Client: How does a nanobody grip a helical surface where a few nonpolar side chains sit among negatively charged glutamates? My target is an ArsC family reductase.

Target sequence: MIKLYGIKNCDTVKKSMNWLSDNNIKYQFHDYKKDGIDEEKLAEFIEKFGFEKLLNRKGTTWRQMTRDEQNKIIDNKSALELMRKKPSIIKRPIADLGSNQLIGFDIDEYQKSFCPNRN

Starting nanobody: QVQLVESGGGLVQAGGSLRLSCAASGYLDNILRMGWFRQAPGKEREGVAAMLLNIDITLYADSVKGRFTISRDKGKNTVYLQMDSLKPEDTATYYCAARIRDGVNSVPYHWGQGTQVTVSS

Structure prediction before any mutation:
């Protein structure tokens, strides 16, 4: 079962959902704000992407943090603690296909992963 | 190849404590994670605590946070699970598990034989 992680009202998440639906790809949505996210899944994302890629530094949650608070996020442990406390700081969407994960929404990456080339 | 041997299980009254040990031997250089799972009769095996050595993170199941502590003795290649404030619902077979770097990322790959923990009310 494909799982899509994110926040439902995010434009990039909506684009991913629309693309999946338009391509008849079945998925289950996991809303970070509604359901939280367990530490094991966060650790899997950190292992795949690294904590720096997972932090949404362009959003209001990060920008509203003081410089001192931002400077304390220096490793996987500090990043995981922040993501648990403030799930909206986690980059979205993340598509989990089981053996592979995609971060963000990129049509070419989605096509390669969900609609393998017929060649 | 990694070999895992658990010890320290037993019968204890609710509110008591136990300390489980897991000795790892064999091919140890590439261990990415070591930890504990448990399985009660009629239930699925569940993760309890893990040390993710490659990313320096320790994880706990919500049901055991504040009560259980995982630790490691590097000199003996031994992982411990200190279980305090035990409850009857902690009754299960506890398995040590390890995942090694072998190309494919998955849930723990190698299992110990398990040790029984029984918590009486």
């Amino acid at each position: 079962m494909i799982k899509l992680y994110g926040i439902k009202n995010c434009d990039t998440v909506k684009k991913s959902m629309n693309w999946l639906s338009d391509n008849n790809i079945k998925y289950q949505f996991h809303d970070y704000k509604k359901d939280g996210i367990d530490e094991e899944k966060l650790a899997e994302f950190i292992e795949k992407f690294g904590f720096e890629k997972l932090l949404n530094r362009k959003g209001t949650t990060w920008r509203q943090m003081t410089r001192d608070e931002q400077n304390k996020i220096i490793d996987n442990k500090s990043a995981l603690e922040l993501m648990r406390k403030k799930p909206s700081i986690i980059k979205r969407p993340i598509a989990d296909l089981g053996s592979n994960q995609l971060i963000g929404f990129d049509i070419d990456e989605y096509q390669k992963s969900f609609c393998p080339n017929r060649n | 190849q990694v070999q895992l041997v658990e010890s320290g299980g037993g019968l204890v009254q609710a509110g008591g404590s136990l300390r489980l040990s897991c000795a790892a031997s064999g091919y140890l250089d590439n261990i990415l994670r070591m930890g504990w799972f448990r399985q009660a009769p009629g239930k699925e095996r569940e993760g309890v605590a893990a040390m993710l050595l490659n990313i320096d993170i320790t994880l706990y199941a919500d049901s055991v946070k504040g009560r259980f502590t995982i630790s490691r003795d590097k000199g003996k290649n031994t992982v411990y699970l200190q279980m305090d404030s035990l409850k009857p619902e902690d009754t299960a077979t506890y398995y040590c598990a390890a995942r090694i770097r072998d190309g494919v990322n998955s849930v723990p790959y190698h299992w110990g034989q398990g040790t029984q923990v029984t918590v009486s009310s």

Consultant: It has to cover the nonpolar atoms while leaving the charges paired or solvated. Every structure and binding verdict here comes from computation, not experiment. Numbering is sequential along each chain, with no antibody scheme.

Initially, the binder's R33 in CDR1 forms salt bridges with target E40 and E47. In CDR2, N54 hydrogen-bonds to target E47, while I55, I57 and L59 supply nonpolar contact. Framework K65 pairs with target E39.

Client: The first step changes the binder by R33→N and L52→T. What happens?

Consultant: It ranks lower than the start. Neutral asparagine cannot replace the salt bridges to target E40 and E47, and threonine shortens a CDR2 side chain that only grazed target A43 and E47. No reliable pose emerges, so blaming the lost charge is an inference.

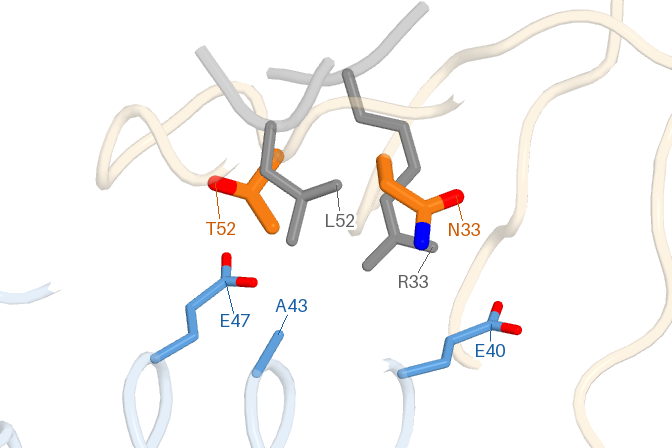
R33→N and L52→T near target E40, A43 and E47, with old side chains gray, new ones orange and target residues blue. Throughout, dashed lines are the polar contacts of just the one model drawn; a bond that most other predictions lack is treated as absent in the text.

Client: What about L52→I with I57→P?

Consultant: That also ranks lower. I57 rests against target N76 and L80; proline may distort its backbone, while isoleucine at 52 moves the branch nearer the main chain. The variant's placement is too uncertain to check either effect.

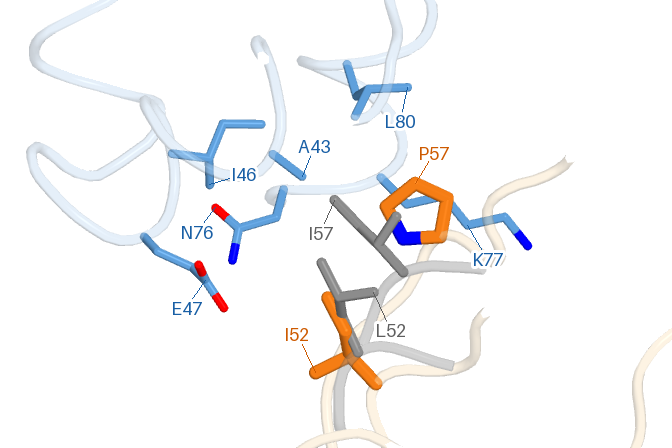
L52→I and I57→P laid onto the earlier pose, near target A43, E47, N76 and L80.

Client: And I55→E with I57→Q?

Consultant: Lower than the start. I55 nestles among target A43, I46, E47 and N76, with a backbone hydrogen bond to N76. Glutamate would bring a negative charge beside E47, and glutamine a polar group beside L80. Both seem mismatched, though there is no dependable pose.

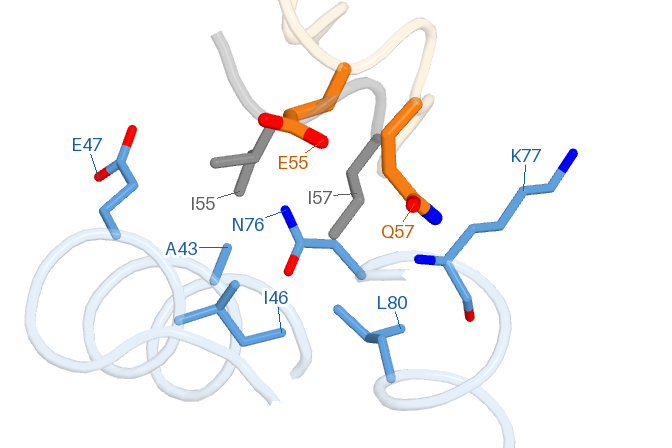
I55→E and I57→Q laid onto the earlier pose, near target I46, E47, N76 and L80.

Client: How do R33→L and L59→I fare?

Consultant: They rank lower, with the binding geometry unresolved. Leucine at 33 offers no charge to target E40 and E47, and isoleucine at 59 reshapes the side chain lying along target E39 and E40. Either could contribute.

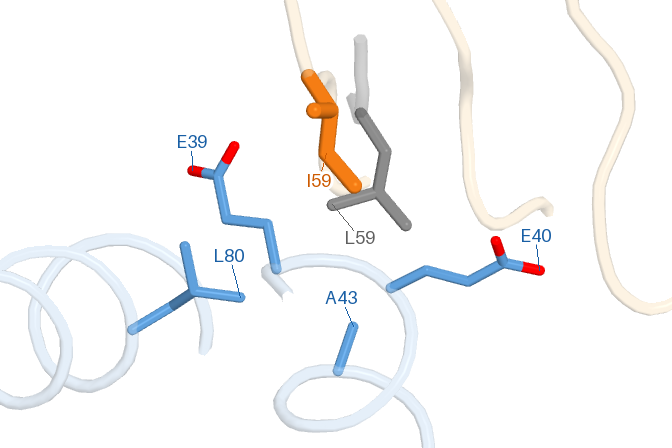
L59→I beside target E39, E40, A43 and L80.

Client: Next, R33→Y and I55→W?

Consultant: This pair ranks lower, so the start remains the current lead. Tyrosine lacks arginine's charge, and tryptophan may be too large for the space by target A43 and I46. The new contacts cannot be trusted.

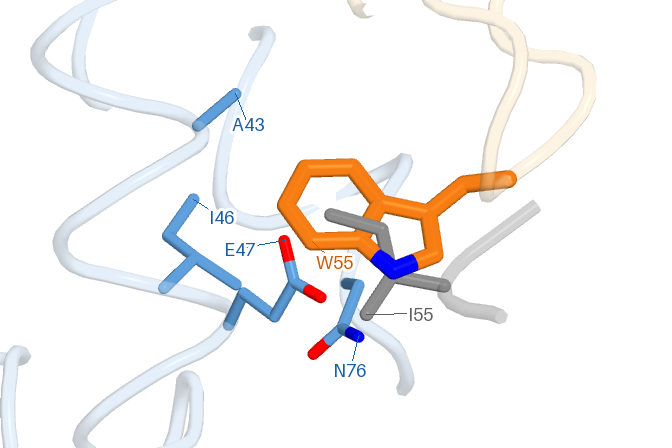
I55→W among target A43, I46, E47 and N76.

Client: What do L52→F and V104→R do?

Consultant: The design ranks far higher and becomes the current lead, carrying both forward. F52 sits against target A43, which leucine only brushed. In CDR3, R104 just reaches target S99, where valine had no stable contact. Elsewhere, R33 gains a salt bridge to target E44 and I57 meets target K77, while N54 loses its hydrogen bond to target E47. The aromatic ring plausibly fills a gap, but neither change is tested alone.

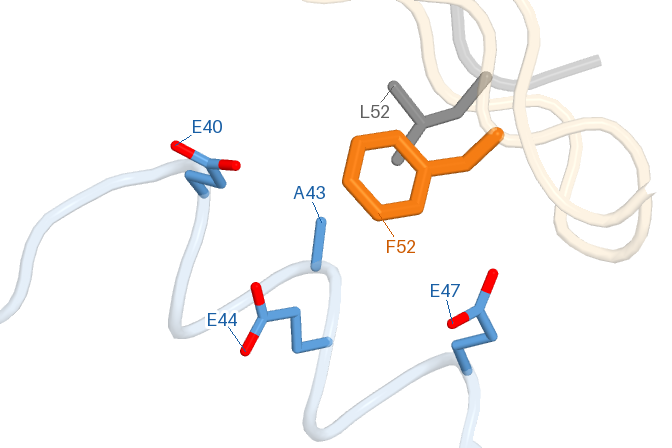
L52→F beside target E40, A43, E44 and E47.

Client: From there, I55→F with R104→G?

Consultant: Far lower, and without a convincing pose. Glycine removes a marginal contact with target S99 and makes CDR3 more flexible. Phenylalanine, like tryptophan earlier, may crowd the spot I55 occupies between target A43, I46, E47 and N76.

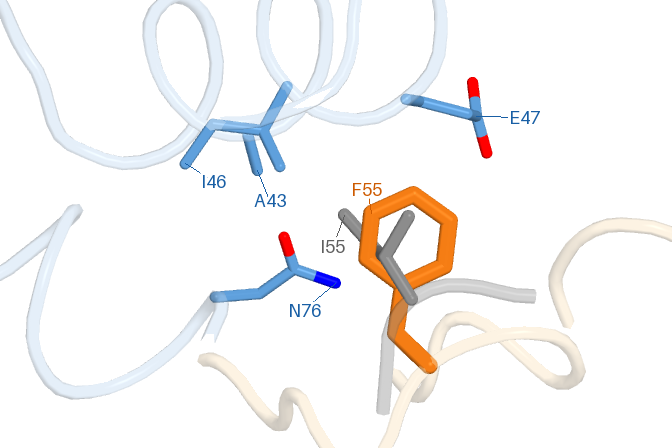
I55→F laid onto the earlier pose, among target A43, I46, E47 and N76.

Client: How about R99→P and N105→D in CDR3?

Consultant: They rank about level with the current lead and are not kept. Proline gives up a faint contact with target E44. Position 105 trades a hydrogen bond to target Q101 for one to the backbone of target M1, perhaps an even exchange.

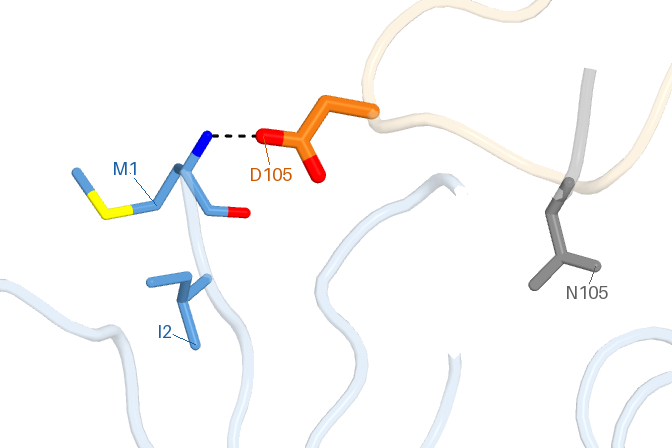
N105→D near target M1 and I2, with the old binder laid onto the new pose.

Client: And I57→K with L59→H?

Consultant: That step ranks far lower. I57 lies against target N76, K77 and L80, so lysine would put like charges close together. Histidine replaces the leucine along target E39 and E40 with a polar ring. Lost nonpolar contact is a reasonable guess, since the variant cannot be placed reliably.

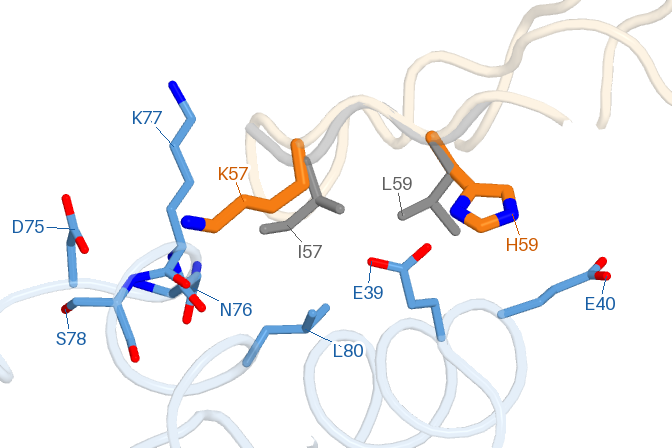
I57→K and L59→H laid onto the earlier pose, near target E39, E40, N76, K77 and L80.

Client: What of R33→L with I55→K?

Consultant: It ranks far lower too, with no settled pose. Leucine cannot keep R33's salt bridges to target E44 and E47. Lysine might seem suited to an acidic target, but position 55 also faces nonpolar A43 and I46, where burying a charge is probably costly.

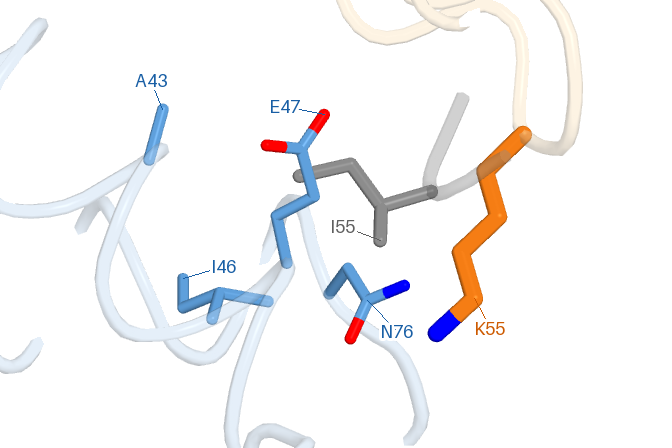
I55→K laid onto the earlier pose, among target A43, I46, E47 and N76.

Client: Then N105→G and S106→F?

Consultant: These rank higher, and both join the current lead. Serine had no consistent partner, whereas F106 lies against the target loop at G98 and S99. G105 gives up the hydrogen bond to target Q101 and just brushes S99. A target glycine leaves backbone exposed for a flat ring to cover, and the binder's new glycine may help the ring get there, but their contributions cannot be separated.

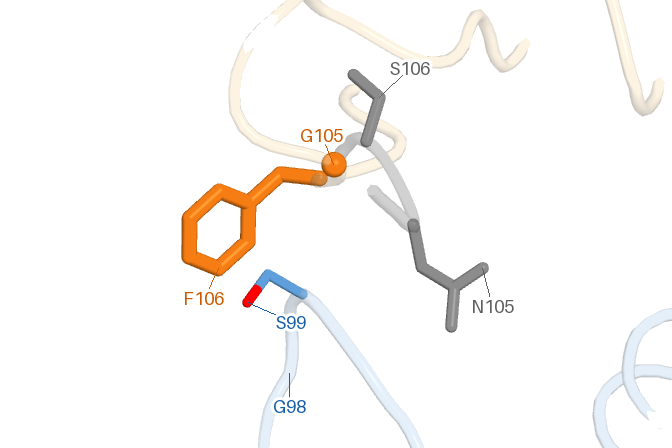
N105→G and S106→F near target G98 and S99, with the old binder laid onto the new pose.

Client: What happens with N54→G and Y109→D?

Consultant: The result ranks far lower. N54 has no lasting contact by now, Y109 in CDR3 only skims target E40, and neither replacement engages the target. R33 loses its salt bridge to target E44, although binder D56 gains one to target K77. Aspartate may be repelled by the acidic helix, or glycine may loosen CDR2.

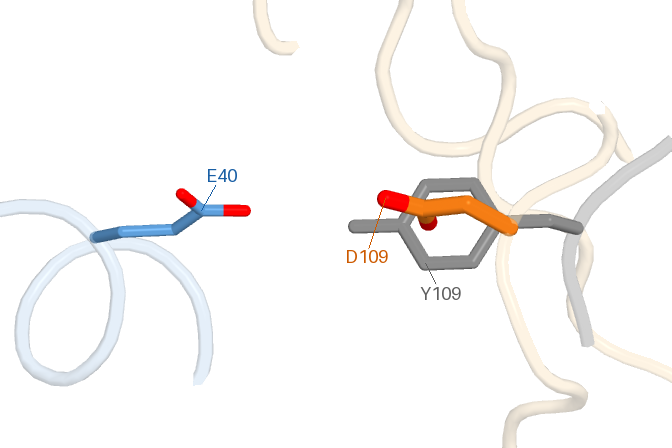
Y109→D near target E40.

Client: And P108→Y with Y109→T?

Consultant: The rank is essentially unchanged, so the current lead stays. The light touch on target E40 passes from position 109 to 108. R33 switches a salt bridge from target E47 to E40, while binder R99 picks up E47. F106 trades target G98 for E44, and L32 loses its hold on target E47. These shifts appear to cancel.

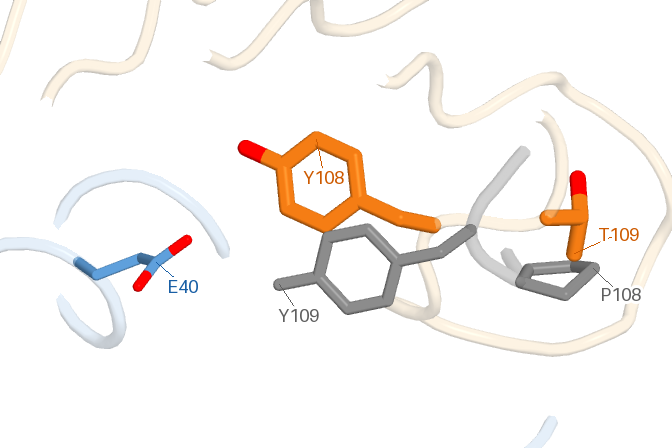
P108→Y and Y109→T near target E40.

Client: How do D56→G and T58→I compare?

Consultant: They rank lower. Neither CDR2 position holds a target contact before or after, so contacts do not explain it. An effect on the backbone presenting I55, I57 and L59 is possible.

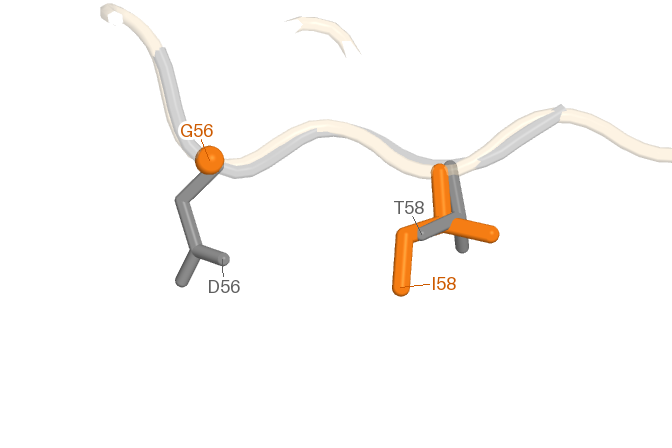
D56→G and T58→I, with no target residue close enough to draw.

Client: What about L32→S with N54→L?

Consultant: Lower than the current lead. L32 in CDR1 leans on target E47, which serine and the new L54 only graze. F52 also loses contact with target E47, and F106 with target S99. Leucine at 32 probably covers the glutamate's hydrocarbon stem better than small, polar serine can.

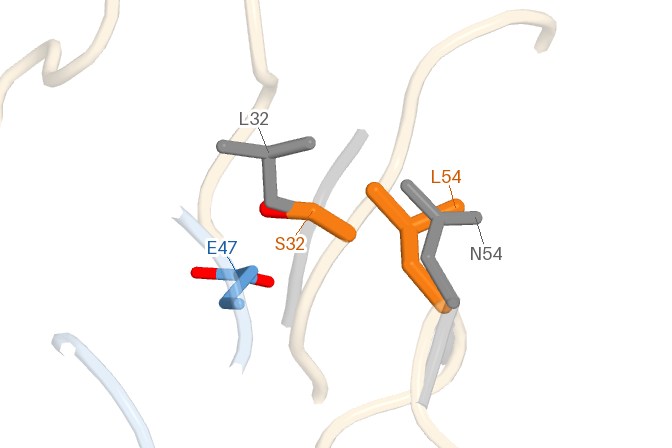
L32→S and N54→L beside target E47.

Client: And L32→S with D56→G?

Consultant: This ranks lower as well. S32 hardly reaches target E47, and position 56 still has no partner. F52 and F106 lose the same contacts as in the previous step, although R33 gains a salt bridge to target E40. The repetition points toward L32→S without isolating it.

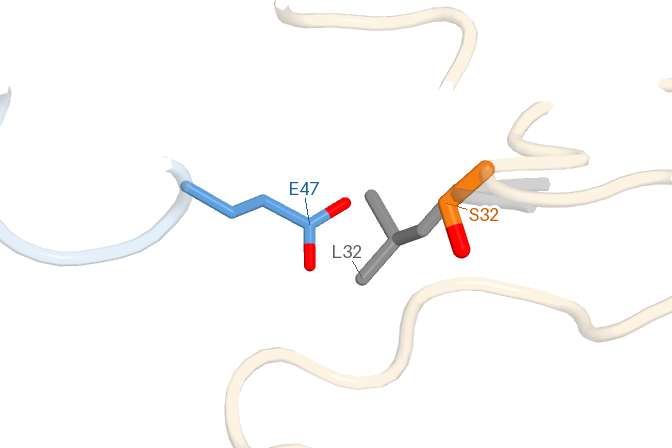
L32→S beside target E47.

Client: Which design is best overall?

Consultant: The one carrying L52→F, V104→R, N105→G and S106→F. It ranks far higher than the start, and its predicted interface is moderately confident.

Final sequence: QVQLVESGGGLVQAGGSLRLSCAASGYLDNILRMGWFRQAPGKEREGVAAMFLNIDITLYADSVKGRFTISRDKGKNTVYLQMDSLKPEDTATYYCAARIRDGRGFVPYHWGQGTQVTVSS

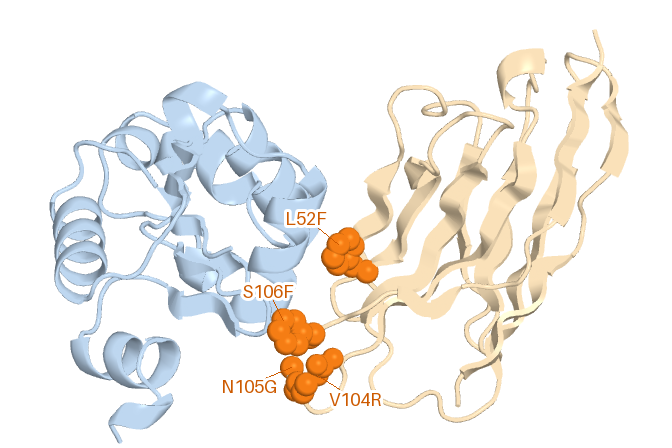
The whole final complex, target pale blue and binder pale orange, with side chains that differ from the start as orange spheres.

Client: So what does this target want from a binder?

Consultant: The predictions favor a nonpolar center flanked by positive charges. In the final model, binder R33 pairs with target E44 and E47, R99 with target E40 and E44, and K65 with target E39, though an earlier lead tolerates losing R99 in a paired change.

CDR2 supplies the center: aromatic F52 over target A43, E44 and E47, and aliphatic I55 against target A43, I46 and E47, with its backbone hydrogen bond to N76. Alongside, I57 covers target N76 and L80, and L59 target E39 and E40. The other loops add L32 on target E47 and the F106 ring on target G98 and S99.

Because every step pairs two changes, single-position rules are inferences. Still, the predictions disfavor neutral residues at binder position 33, charged or aromatic ones at 55, polar ones or proline at 57, and serine at 32. They also suggest caution with glycine at 54 or 56 and aspartate at 109.